# A minibinder at the surface of a maleylpyruvate isomerase domain protein

The starting design was a 70-residue minibinder that laid two helices and a loop against its target, a mycothiol-dependent maleylpyruvate isomerase metal-binding domain-containing protein from Nocardioidaceae.

Target sequence: MPIDPMGVLALQRALTQAAELLDTVTEADLAKPTPCEEWDVRKLANHLIAQPRIFVTMLQGSPPGWNGREDYTAHLGEELRTRGNVLVNLWRQIDDAMLDPDWHAAEIATHTWDLAVALGRTTDDLDQSVAQRAVITMDRVLGPARKGRAFADAKAAPAGSDAYTHLAAYAGRTVPFAG

Starting binder: MTRKEKLLELFEKGFISVLEEYPDLEEEEDDEEIEDEEEAIALLWLVTILGGPPNFRKNARRVKKYMRKR

Predicted complex (target, then binder):
């Protein structure tokens, strides 16, 4: 499938924002719960850090090294930034692939909300266009899992919520996050 | 091999790591069947890449059952 350059830009933006949020994570934050079942901030952060190399491996036609167990406790944003730059550069060299960058951008944007609310922050100041694009991708990718039914706005974020909060509800999170 | 078949194969290999991380994951008889490849790809992405959503274990059991029957 041809690669949309706007998808690559959205992924780059999503990775940058996630890395900036990870820059703010302290050691005291690592044990805090997140909206992800059974995951604290430490596990969520390391899930984010692991993903760029998994996508590089998939794009190169190899089975991903899913066995890797990243467990950084510091320099979280730096590690994501480094790995994310490698991935974005690879996407810019690719004309056609079996995935597109939107699969990962939607994942990153969803987890950016998970991490933000776990840290007691909002997503209002983030680039809302990334989350708006991610909702479209989530509808396309997750629609078959819901037997073709589009995600309803039931259990959606209250009226006036930002696009990341809407995306989280669309991806099955409970909004607001109660800790 | 179609694009969907290639994605399914790739994500199935990713799911092996999920089974290794959650060795107590047991199929249940009342777990809903996955009906087609598009649903399988979506659920595999959900449990291997997106990770951590509500009902993670329920979705992972459905995927495990699907992979066993292929």
């Amino acid at each position: 499938m041809p690669i949309d350059p706007m998808g690559v830009l959205a992924l780059q933006r999503a990775l940058t924002q996630a890395a900036e949020l990870l820059d703010t994570v302290t050691e005291a934050d690592l044990a805090k719960p997140t909206p992800c079942e059974e995951w604290d901030v430490r596990k969520l952060a390391n899930h984010l850090i692991a993903q760029p190399r998994i996508f590089v491996t998939m794009l190169q036609g190899s089975p991903p090294g899913w066995n890797g167990r990243e467990d950084y406790t510091a320099h979280l944003g730096e590690e994501l930034r480094t790995r994310g730059n490698v991935l974005v550069n690879l996407w810019r060299q690719i004309d056609d692939a079996m995935l597109d960058p939107d699969w990962h951008a939607a994942e990153i944007a969803t987890h950016t909300w998970d991490l933000a609310v776990a840290l007691g922050r909002t997503t209002d100041d983030l680039d809302q266009s990334v989350a708006q694009r991610a909702v479209i991708t989530m509808d396309r990718v997750l629609g078959p899992a819901r037997k073709g039914r589009a995600f309803a706005d039931a259990k959606a974020a209250p009226a006036g919520s930002d696009a990341y909060t809407h995306l989280a509800a669309y991806a099955g999170r409970t909004v607001p996050f109660a800790g | 091999m179609t694009r969907k078949e290639k994605l399914l194969e790739l994500f199935e290999k990713g799911f092996i790591s999920v089974l290794e991380e959650y060795p107590d994951l047991e199929e249940e008889e009342d777990d809903e069947e996955i009906e087609d490849e598009e649903e399988a790809i979506a659920l595999l992405w959900l449990v291997t890449i997106l990770g951590g959503p509500p009902n993670f274990r329920k979705n992972a059991r459905r995927v495990k059952k699907y992979m066993r029957k292929r």

Binder helix 1 ran from target Met98 and Leu99 past Met58 to Trp66. Helix 2 set Trp45 against target Trp103, Met138, Val141 and Leu142, and ended in backbone hydrogen bonds to target His47 and His111. The following loop and the start of helix 3 met target Glu37 and Glu38.

All structures and changes in binding were computed, not measured. Each variant was made from the best design so far, called the parent, and compared with it.

## Helix 1 and the loop before helix 2

The F11W mutation was predicted to be unfavorable for binding. In helix 1, Phe11 had rested against target Met58 and Trp103, whereas tryptophan kept only the methionine contact. The larger indole probably fitted less well between the two nonpolar side chains, and Phe11 was retained.

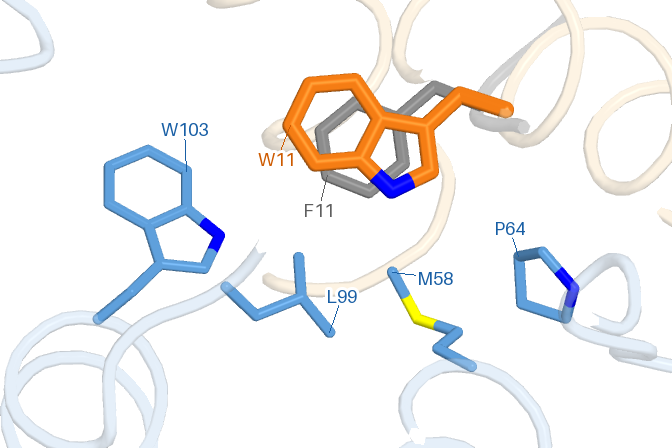
F11W, with the old side chain in gray, the new one in orange, and target residues including Met58 and Trp103 in blue. Each close-up shows one of several predicted models, with close polar atoms joined by dashes; some don't hold up in repeat predictions, and the text doesn't count them.

Under E35I, the computed affinity hardly moved. Neither glutamate nor isoleucine made lasting contact from this loop position, so the added hydrophobic surface had no evident partner. Elsewhere, the binder gained packing along target Ser62 to Pro64 and lost some at Trp66. The parent stayed unchanged.

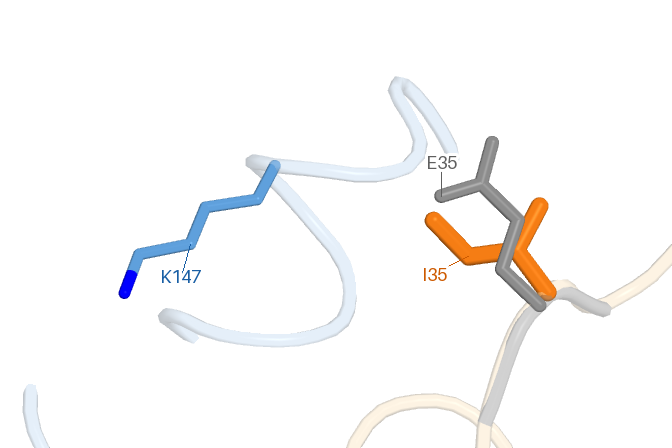
E35I, shown with target Lys147.

## The binding faces of the helices

In the R3D/W45Y variant, predicted binding was roughly preserved. In helix 1, Asp3 still touched target Met98 but lacked the arginine's hydrogen bond to that backbone and its packing with Met1. In helix 2, Tyr45 gave up target Met138 and Leu142 but formed a hydrogen bond to the Trp103 backbone. Gains and losses may have cancelled, and the pair was not adopted.

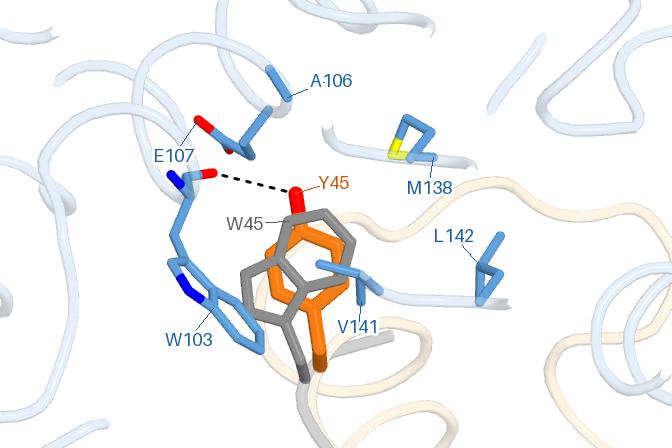
W45Y among target Trp103, Met138, Val141 and Leu142.

The L43E/I49E variant looked like a step backward in the prediction. In helix 2, Glu43 only grazed target Ala145, where leucine had packed. Ile49 had lain against target Phe55 and Trp66; glutamate hydrogen-bonded to Trp66 but lost that packing and brought a negative charge close to target Glu107. Repulsion and lost nonpolar contact were plausible causes, although the mutations were not tested separately. Both were discarded.

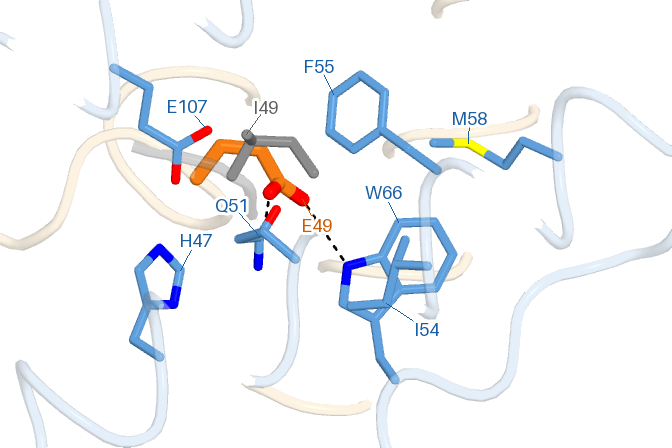
I49E with target His47, Phe55, Trp66 and Glu107.

The binder bearing E20S/W45H was expected to hold the target less tightly than the parent. Position 20 in helix 1 had no stable contact before or after. His45 still met target Trp103 and Val141 but no longer reached Met138 or Leu142. This suggested that a small, polar ring covered the hydrophobic patch poorly, though an effect of Ser20 could not be excluded. The parent was kept.

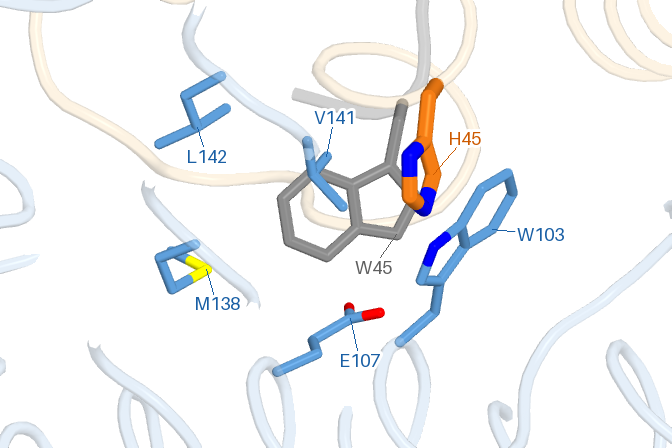
W45H with target Trp103, Met138, Val141 and Leu142.

The modelled effect of T48F was about neutral. Thr48 in helix 2 had touched target Trp66, and phenylalanine extended that contact to Pro64 and Gly65. Its binder neighbor Ile49 lost contact with Trp66, however, so the ring may simply have redistributed the packing. It was not carried forward.

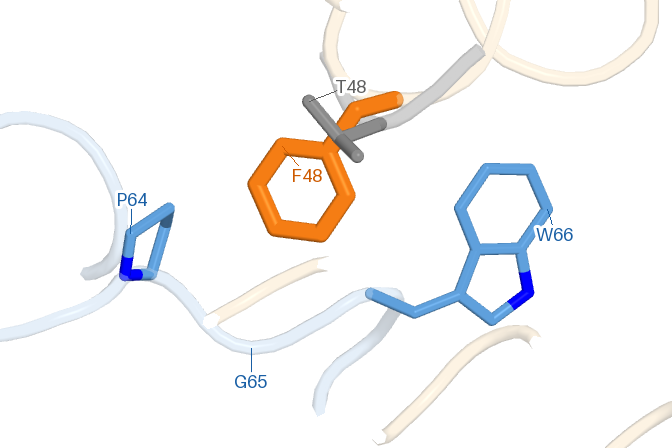
T48F beside target Pro64, Gly65 and Trp66.

With L7F, the predicted affinity fell. Both side chains lay against target Met98 and Leu99 from helix 1, so the contacts did not explain the loss. A rigid, flat ring may have matched this surface less well than a branched aliphatic chain. Leu7 remained.

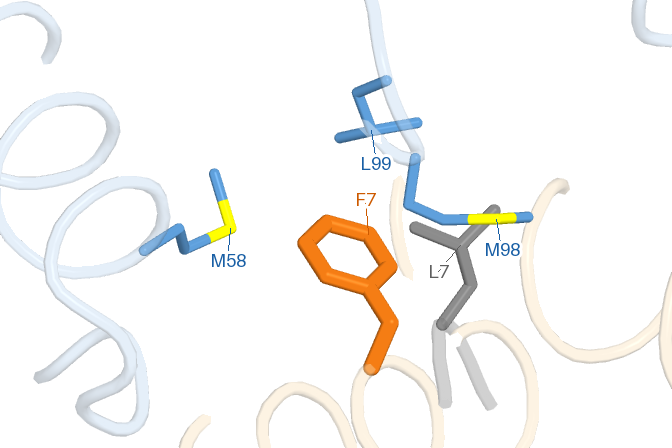
L7F with target Met58, Met98 and Leu99.

In the W45Y/L50M variant, computed binding was enhanced. Tyr45 covered less of the target than tryptophan had, but again hydrogen-bonded to the backbone of target Trp103. At the end of helix 2, Met50 kept the backbone bonds to target His47 and His111 and the packing with Glu107, Thr110 and Met138, while its longer, flexible chain also reached Phe151. Either mutation could have contributed, since neither was tried alone. This variant became the parent.

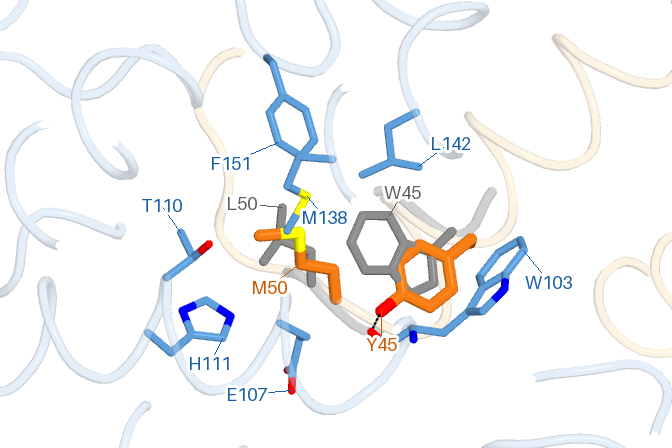
W45Y/L50M with target Trp103, His111, Met138 and Phe151.

By prediction, L7K/Y45E was a setback. Leu7 had nestled against target Met98, Leu99 and Trp103, but lysine merely brushed Met98. Glu45 lost the tyrosine's packing and hydrogen bond at target Trp103. Charged groups presumably suited these nonpolar sites poorly, even though binder Arg3 gained a salt bridge to target Asp96. Neither mutation was kept.

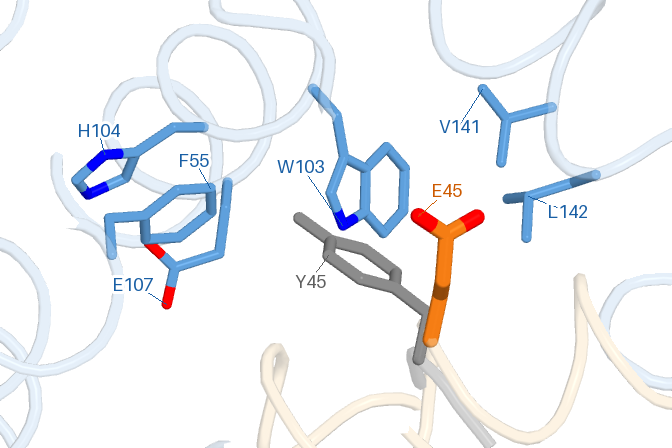
Y45E with target Trp103, Glu107 and Val141.

## Helix 2 and its flanking loops

The binder carrying E32P/T48L was predicted to bind better than its parent. In the loop before helix 2, Pro32 settled against target Gly148, which glutamate had scarcely reached. Thr48 had only skimmed target Pro64 in this parent, whereas Leu48 hydrogen-bonded through its backbone to Trp66. Proline may have restrained the loop, and leucine favors a helix more than threonine does, but their contributions were not separated. Both joined W45Y/L50M in the new parent.

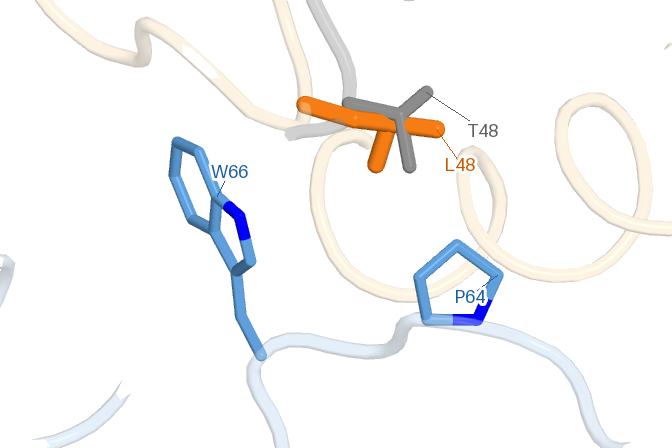
T48L beside target Pro64 and Trp66.

The computed effect of L7A/L46V was strongly unfavorable. Ala7 lost the leucine's contact with target Trp103 and hardly reached Met98. In helix 2, Leu46 had packed against target Leu142 and Phe151, while valine kept only a glancing contact with Leu142. Both replacements were nonpolar but shorter, so they probably left gaps at the interface. The share due to each was unknown, and both leucines were retained.

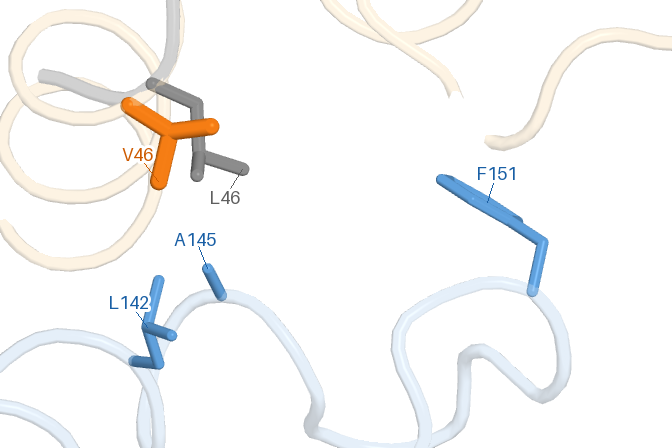
L46V with target Leu142, Ala145 and Phe151.

Under G51T/P53Y, the modelled affinity declined. Both positions, in the loop after helix 2, had made only faint contact. Thr51 now packed against target Trp39 and Trp66, and Tyr53 against Phe151, Ala171 and Arg173. However, binder Met50 lost its backbone bond to target His111, and binder Tyr45 parted from target Met138. The added bulk, or the loss of glycine's flexibility, may have displaced the end of the helix. The pair was dropped.

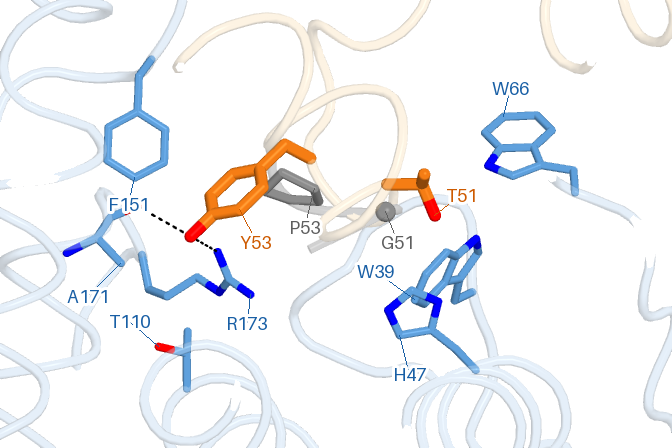
G51T/P53Y with target Trp39, Trp66, Phe151 and Arg173.

In the D36N variant, predicted binding was essentially maintained. Neither aspartate nor asparagine engaged the target steadily from the loop before helix 2, which may explain why removing the charge mattered little. The parent was left as it was.

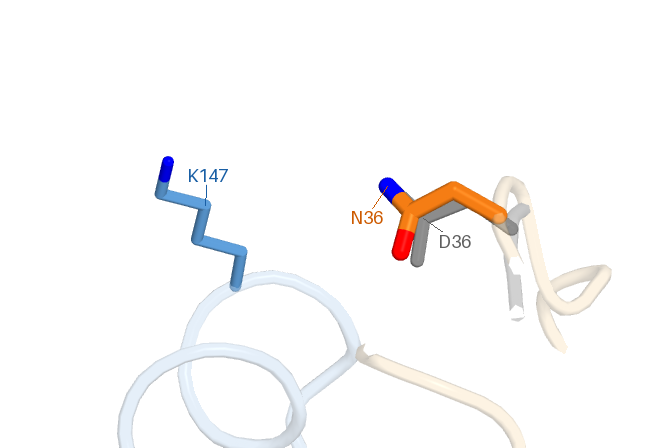
D36N, shown with target Lys147.

The P53T variant looked like an improvement in the calculation. Like proline, threonine only lightly touched target Glu37 and Arg173, so its own contacts did not account for the gain. Nearby, binder Leu48 gained packing with target Trp66, and binder Ile49 exchanged target Glu107 for Pro64. Replacing the rigid proline with a small residue, with Gly51 intact, may have let the helix end settle more favorably. P53T was carried into the parent.

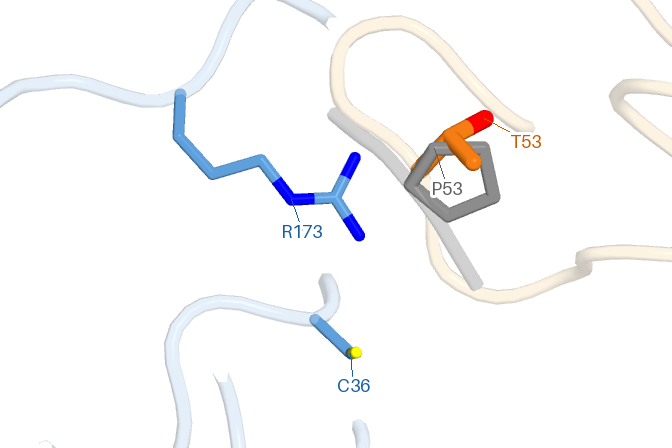
P53T with target Cys36 and Arg173.

## Helix 1 along the target loop

The binder bearing L10I/E21Q was expected to bind about as well as the parent. Ile10 kept target Ser62 and Met98 while trading Gly61 and Pro63 for Met58 and Pro64. Gln21 gave up the salt bridge to target Lys43 and hydrogen-bonded to the Trp66 backbone instead. These exchanges appeared to balance, and neither mutation was adopted.

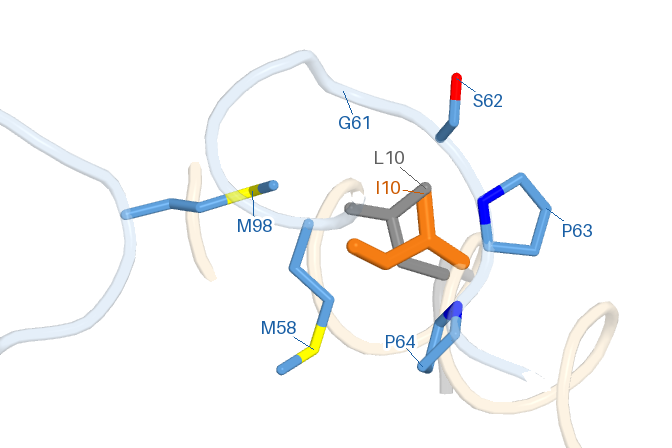
L10I with target Met58, Ser62, Pro64 and Met98.

## The whole interface

The best design carried E32P/W45Y/T48L/L50M/P53T. It was predicted to bind far better than the starting design, and its interface was modelled with confidence.

Final binder: MTRKEKLLELFEKGFISVLEEYPDLEEEEDDPEIEDEEEAIALLYLVLIMGGTPNFRKNARRVKKYMRKR

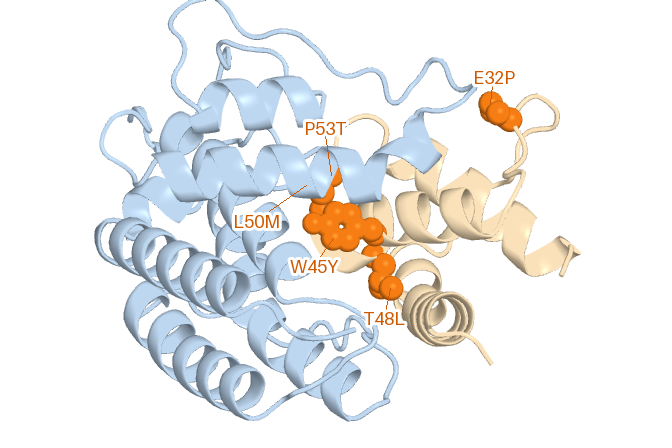
The final complex, with the target in pale blue, the binder in pale orange and the mutated side chains as orange spheres.

For this target, the predictions favored nonpolar side chains of closely matched size. On binder helix 1, these were Leu7 against target Met98 and Trp103, and Phe11 against Met58 and Trp103. On helix 2, the favored arrangement had a large aromatic residue at position 45 against target Trp103, Leu46 against Leu142, and Ile49 against Phe55. Tyr45, with its hydrogen bond, was favored together with flexible Met50, and Leu48 near target Trp66 together with Pro32.

The best model also kept hydrogen bonds from the backbone at the end of helix 2 to target His47 and His111, and from the following loop to target Glu37. In that binder loop, the predictions preferred glycine at position 51 and threonine at 53.

The predictions argued against larger rings at binder positions 7 and 11. With less certainty about individual residues, paired mutations argued against shortening Leu7 and Leu46, placing histidine at 45, crowding the loop after helix 2, and putting charges on the nonpolar face, such as an acid beside target Glu107.